# Tuning a minibinder against a biotin attachment protein

The target is a biotin attachment protein from Alphaproteobacteria, or possibly one domain of it.

Target sequence: MADSVPLVVPDGLWEEDDAEAVVSAWLYEEGDCVTEGRVICELMVEKVSFDIEAPASGILKIVAKKEVSVSRGDLLAQIEA

Starting binder sequence: SNPIRQGRGYQIELEPRGELGVSIRPRELSREEIEEVFDIIAEYVAEEERRDAERIRRMVLRNMNRRSVRFFFRAR

Backbone model:
Amino acid sequence: MADSVPLVVPDGLWEEDDAEAVVSAWLYEEGDCVTEGRVICELMVEKVSFDIEAPASGILKIVAKKEVSVSRGDLLAQIEA
Amino acid sequence: SNPIRQGRGYQIELEPRGELGVSIRPRELSREEIEEVFDIIAEYVAEEERRDAERIRRMVLRNMNRRSVRFFFRAR
């Protein structure tokens, strides 16, 4: 049975409800195998880059492509175990 | 490759275009240590960056669970 673990934009990156982040980089490609805890994505919020770690090990399925604006709670990717 | 200042959980490098590249590893630091890093950063940043540095300090303090946070300032 395959499980899918979502990677979402973290809640705590900024205070203002209306602020958005931009996906500034994906460090792996669609379909790559990633390991829980490794940095796989960078988000930029108001000129600060934050490293985002894989929430699980598995196959990376990218949802929010590079340079897309995202709001807190938006889906960035799914990790298929 | 050679930071102009560094310590546990942070480094400050002078980038080729005259910007300061700052990297902080908040997970390795206490709140007080992060505050001290921002005091050090203030020694290097241009005066016009003061408001941004204060805003970024608050952002880093909200994200102390992050492995790495990076940002740039214009150098003094």

Every structure and binding outcome described here is a computational prediction, and none has been checked by experiment.

## 1. R67P

The first mutant, R67P, is predicted to improve binding over the starting design. In a binder loop, R67 forms a salt bridge with target E53 and a hydrogen bond to the backbone of target G37. Proline gives up both and simply rests against E53. Elsewhere, binder R55 loses its packing against target E46.

Fewer polar contacts do not explain a gain. One possibility is that proline, whose ring restricts the backbone, steadies the loop just before strand 4, the binder strand that pairs with the target. R67P is kept, and this mutant becomes the baseline for comparison.

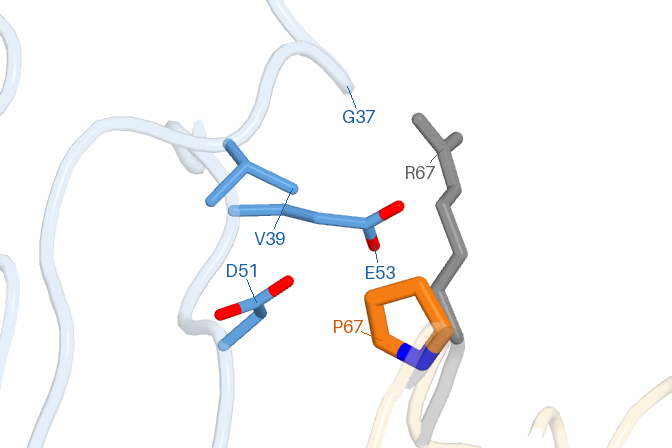
R67P near target G37, V39, D51 and E53, with the old side chain in gray, the new one in orange and the target residues in blue. In every panel, a dashed line is a polar contact in that particular model; the description keeps to bonds found in a majority of the models.

## 2. R58N

R58N ranks about level with the baseline. From helix 2 of the binder, R58 reaches out to form a salt bridge with E15 in a target loop. Asparagine is shorter and uncharged, and it makes no lasting contact with the target.

The salt bridge therefore seems dispensable, as is common where water can solvate both charges once they are apart. The baseline keeps R58.

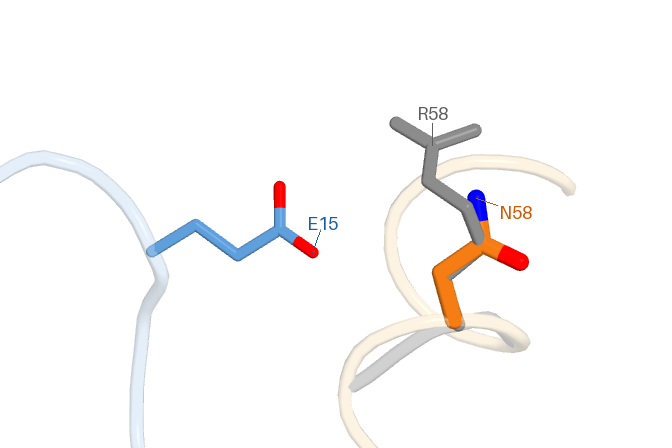
R58N shown with target E15.

## 3. I56L

I56L is predicted to impair binding severely. Binder I56, in helix 2, lies against V48 on a target strand, and leucine does the same. The contact that disappears is farther along the helix, where binder R62 loses its hydrogen bond to the backbone of target W14.

These contacts hardly account for so large a drop. Isoleucine branches closer to the backbone than leucine, so the different shape may alter how the helix sits on the target. Even a conservative substitution can be costly at an interface, and this one is dropped.

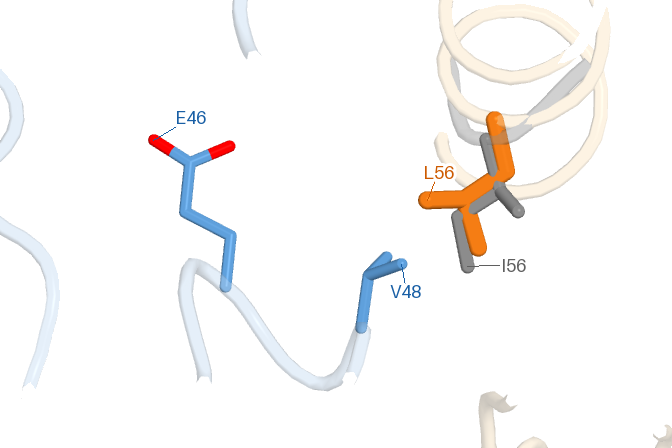
I56L beside target E46 and V48.

## 4. R27D

The R27D mutant comes out behind in the prediction. R27, in a binder loop, forms a salt bridge with target E53, whereas aspartate finds no consistent partner on the target.

The substitution removes an attraction and brings a negative charge toward an acidic part of the target. With R67 already replaced, it also takes away the binder's remaining salt bridge to E53, which may add to the cost. R27 stays.

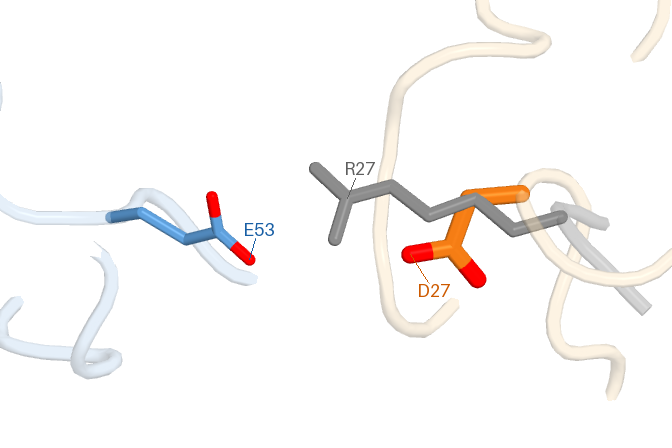
R27D shown with target E53.

## 5. R62T+S68Q+F71M

Together, R62T+S68Q+F71M leave predicted binding about where it was. In helix 2, binder R62 hydrogen-bonds to the backbone of target G12 and W14 and leans on target E15, while threonine only grazes G12. In strand 4, Q68 preserves the backbone hydrogen bond that S68 makes with target D51 but loses the packing there. Binder F71 lies against target V48, whereas methionine makes only faint contact with target K47 and V48.

Other positions adjust. Binder M59 gains contact with target W14, and binder F72 forms a backbone hydrogen bond with target K47, while binder N63 loses its bond to the backbone of target L13. Gains may offset losses, so none of the substitutions can be called neutral alone. None is carried forward.

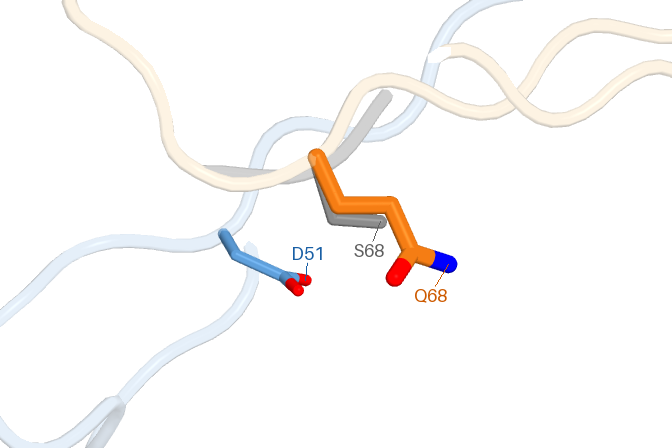
S68Q, one substitution of this mutant, beside target D51.

## 6. D52E

D52E makes no clear difference to the ranking. Binder D52, in helix 2, forms a salt bridge with K47 in a target loop. Glutamate has the same charge and an extra methylene, yet it only brushes target E46 and K47.

Conserving a charge does not guarantee conserving its salt bridge. As at position 58, however, the modelled complex seems to tolerate the loss. The baseline retains D52.

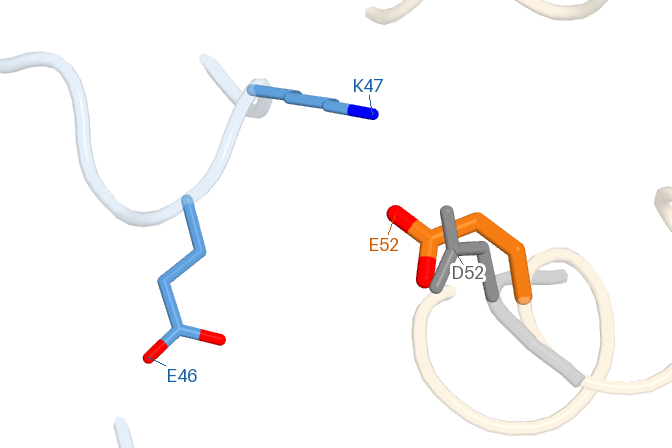
D52E near target E46 and K47.

## 7. S68R

S68R is predicted to stabilize the complex. In strand 4, binder S68 sits against target D51, and their backbones share a hydrogen bond. Arginine keeps both interactions and adds a salt bridge to the D51 side chain. The neighboring binder P67 also comes into contact with D51.

The likely advantage is that strand pairing already holds this position next to an acidic residue, so a positive side chain can engage it without disturbing the backbone. The baseline now carries R67P+S68R.

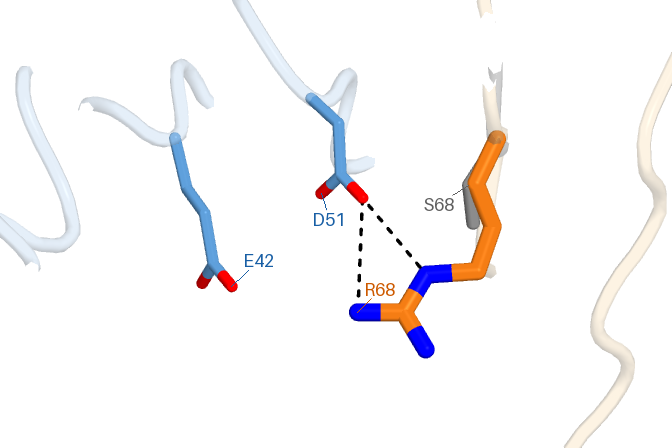
S68R shown with target E42 and D51.

## 8. R55Y

R55Y ranks lower than the new baseline. Binder R55, in helix 2, holds target E46 in two ways, through a salt bridge to its side chain and a hydrogen bond to its backbone. Tyrosine instead turns to target E16, lying against it and forming a hydrogen bond.

The new partner apparently does not make up for the old one. Arginine offers both a positive charge and several hydrogen bond donors, a combination that suits E46 and that a neutral phenol cannot supply. R55 is retained.

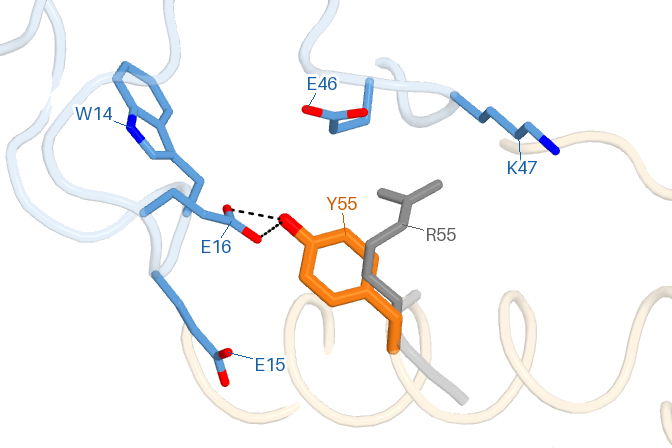
R55Y among target W14, E15, E16, E46 and K47.

## 9. G21A

With G21A, predicted binding is essentially unchanged. Position 21 lies in strand 3 of the binder, and neither glycine nor alanine keeps up any contact with the target.

Adding a methyl group reduces backbone freedom, which can matter to a fold, but no benefit to the interface appears here. The substitution is not adopted.

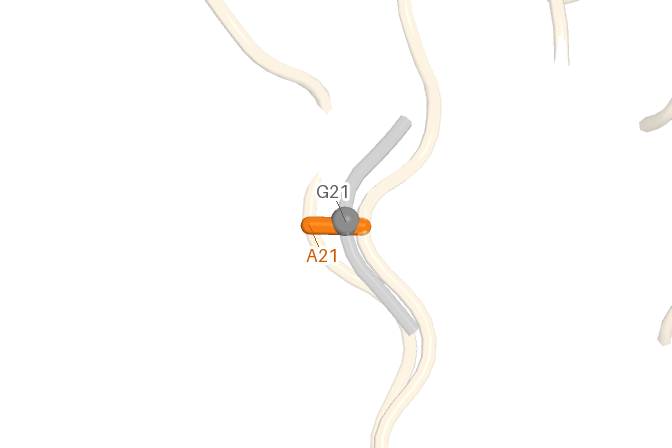
G21A in the binder, with no target residue close enough to be drawn.

## 10. N63Y

N63Y is predicted to destabilize the complex strongly. From the loop after helix 2, binder N63 hydrogen-bonds to the backbone of target G12 and L13 and nestles against target L13 and F50. Tyrosine touches G12 and L13 but loses the hydrogen bonds and the contact with F50.

The disturbance spreads along helix 2. Binder R55 and R62 lose their bonds to the backbone of target E46 and W14, respectively, and binder M59 parts from target V45, although binder E49 gains a salt bridge with target K47. This pattern suggests that the ring is too large for the site and displaces the helix. N63 stays.

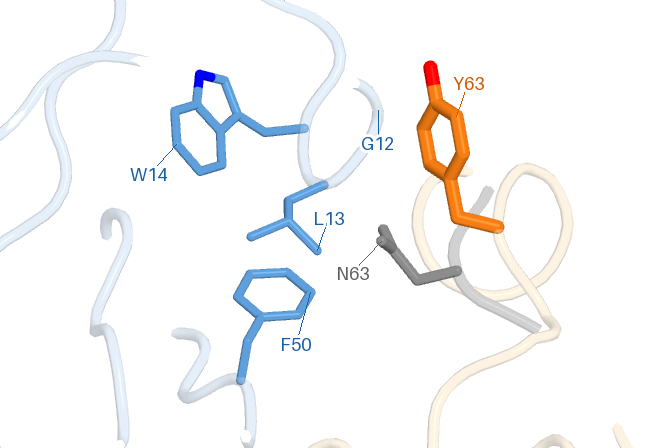
N63Y near target G12, L13, W14 and F50.

## 11. D52H+R55H+V69T

The mutant D52H+R55H+V69T comes out far behind in the prediction. In helix 2, H52 loses the salt bridge to target K47 and only skims target E46. H55 still hydrogen-bonds to E46 but lacks arginine's salt bridge. In strand 4, T69 lies against target F50 as valine does, though it brings a polar hydroxyl to a hydrophobic contact.

Weakening both charge pairs on one target loop could be responsible, in line with the cost of replacing R55 earlier, but so could the hydroxyl beside F50. Their effects cannot be separated, and all three substitutions are discarded.

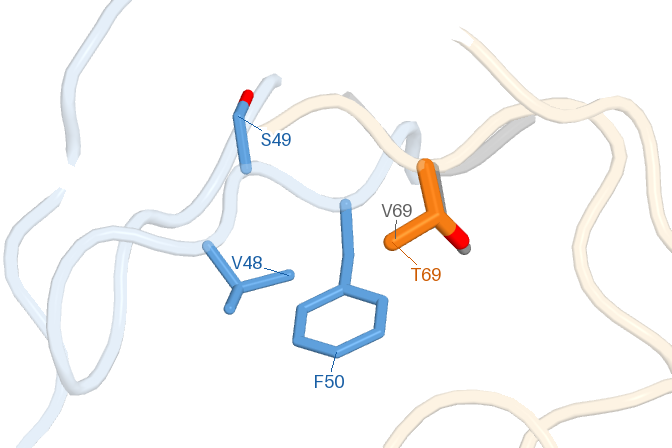
V69T, one substitution of this mutant, beside target V48, S49 and F50.

## 12. R27N+P67K+R68H

R27N+P67K+R68H ranks far lower than the baseline. In the binder loops, N27 loses the salt bridge to target E53, while K67 forms its own with E53 and gives up proline's contact with target D51. In strand 4, H68 has only glancing contact with target S49 and D51, so the salt bridge, packing and backbone hydrogen bond to D51 all disappear. Elsewhere, binder E49 pairs with target K47, and binder R70 settles against target S49.

Supplying E53 with another positive partner is evidently not enough. Fraying at the start of the paired strand is a plausible cause, although no single substitution can be blamed. The baseline is unchanged.

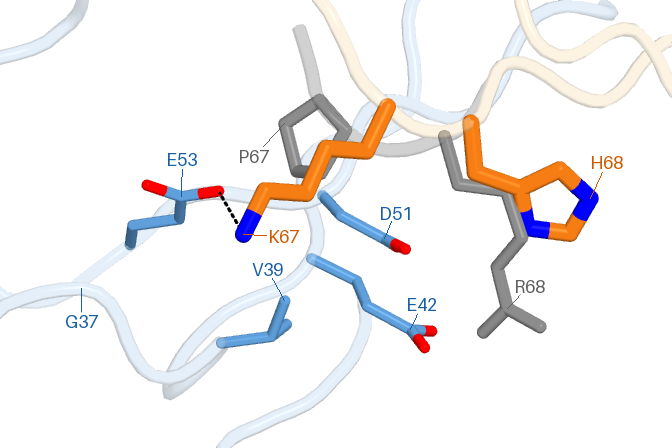
R68H and P67K with target G37, V39, E42, D51 and E53.

## 13. R50K

R50K has no appreciable effect on predicted binding. Although binder position 50 belongs to helix 2, which supplies much of the interface, neither arginine nor lysine engages the target consistently. The charge is preserved and there is no contact to lose, which fits the result. R50 remains.

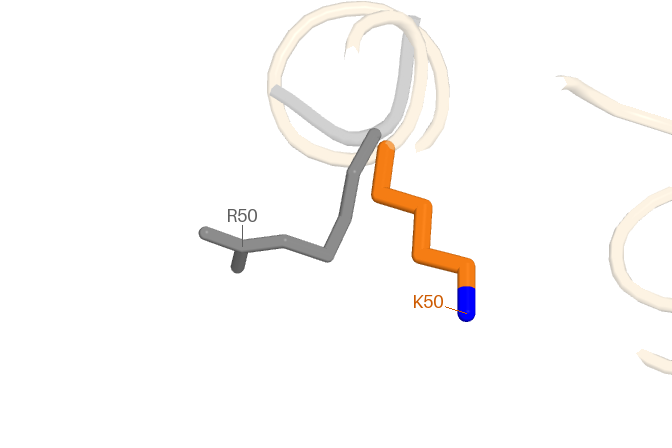
R50K in the binder, with no target residue near enough to be shown.

## 14. N63A

N63A comes out roughly even with the baseline. Alanine in this binder loop still touches target F50, but it loses asparagine's hydrogen bonds to the backbone of target G12 and L13, along with the packing against L13. Binder R66 shifts from target P10 to L13, and binder P67 loses contact with target D51.

Compare this with N63Y. Both substitutions remove the same hydrogen bonds from position 63, yet only tyrosine ranks far lower. Excess bulk is thus a likelier explanation for that drop than the missing bonds. Alanine offers no gain, so the baseline keeps N63.

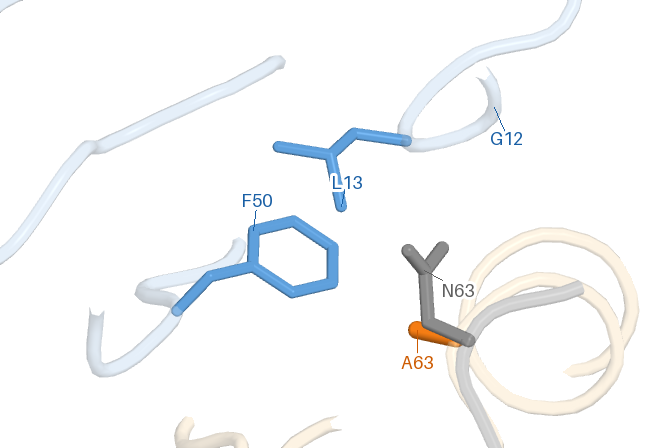
N63A near target G12, L13 and F50.

## 15. F71D

F71D is predicted to impair binding greatly. In strand 4, binder F71 sets its aromatic ring against target V48. With aspartate there, the prediction yields no reliable arrangement of the complex, so new contacts cannot be described.

A carboxylate is costly to strip of water beside a hydrophobic side chain, and aspartate is also a poor strand former. Either could contribute, and both fit the earlier tolerance of nonpolar methionine here as part of a triple mutant. F71 is kept.

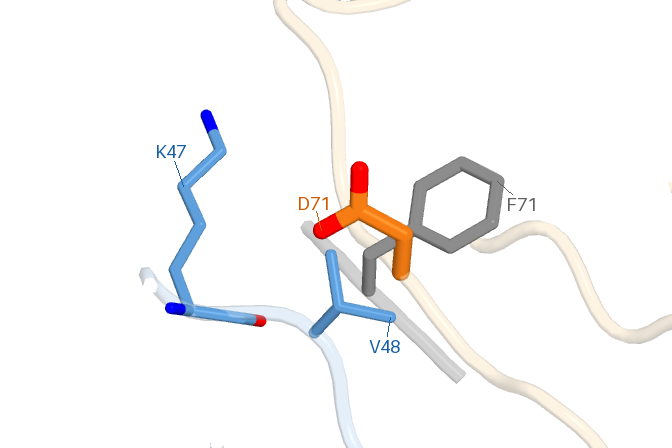
F71D shown with target K47 and V48.

## 16. G7E+F72H+F73L

G7E+F72H+F73L comes out ahead in the prediction. Binder positions 7, in strand 1, and 73, in strand 4, make no persistent contact with the target before or after substitution. At position 72, also in strand 4, histidine only grazes target K47, as phenylalanine does.

The contact changes occur elsewhere: binder E49 gains a salt bridge with target K47, binder P67 meets target V39, and binder M59 loses contact with target V45. These do not clearly explain the gain, since the E49 bridge also appears in mutants that rank far lower. An indirect effect on the binder's shape is possible, but it cannot be assigned to one substitution. All three are carried forward.

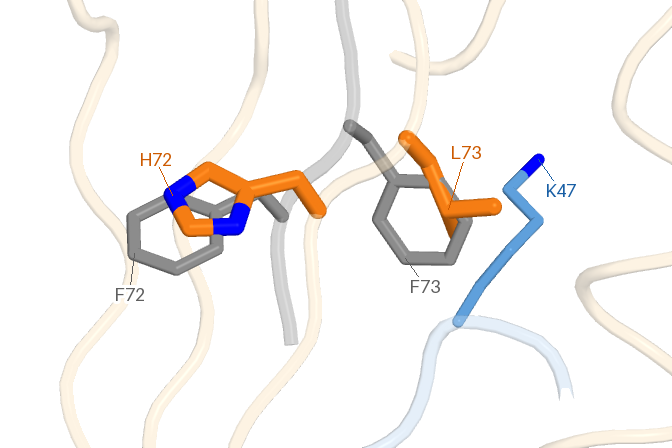
F72H and F73L shown with target K47.

## The resulting design

The best design overall carries G7E+R67P+S68R+F72H+F73L. It ranks far higher than the starting design, and its interface is predicted with confidence.

Final binder sequence: SNPIRQERGYQIELEPRGELGVSIRPRELSREEIEEVFDIIAEYVAEEERRDAERIRRMVLRNMNRPRVRFHLRAR

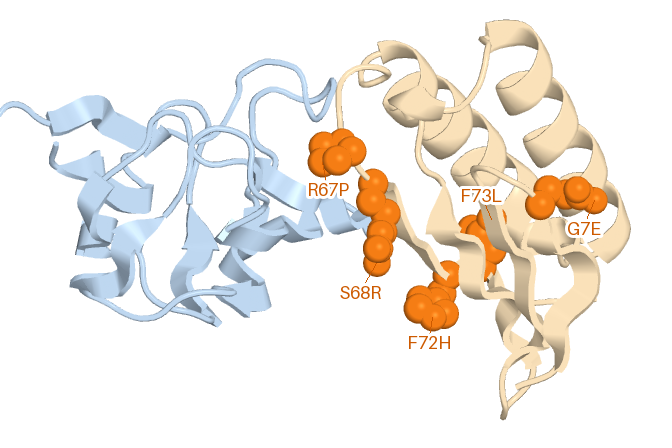
The whole final complex, with the target in pale blue, the binder in pale orange and the side chains that differ from the start as orange spheres.

## What this target wants from a binder

The predictions favor a binder strand paired with the target backbone at S49 and D51, with positive side chains facing the acidic surface nearby. Binder R68 meets target D51, binder R70 meets target E42 and D51, and binder R27 meets target E53. At binder position 67, just before the strand, proline is favored over arginine despite making no salt bridge.

The hydrophobic center, target V48 and F50, is covered by binder I56, M59, V69 and F71. Shape appears to matter as well as polarity, with isoleucine strongly preferred to leucine at 56. At the edge of this patch, binder position 63 accepts a small residue, either asparagine or alanine.

Among the charged residues of binder helix 2, R55 has the clearest support, through its hold on target E46. The salt bridges from binder D52 and R58 can each be lost singly at little predicted cost. The predictions argue against aspartate at binder position 27 or 71, tyrosine at 55 or 63, and combined substitutions that strip the salt bridges from target E46 and K47 or loosen the strand pairing at target D51.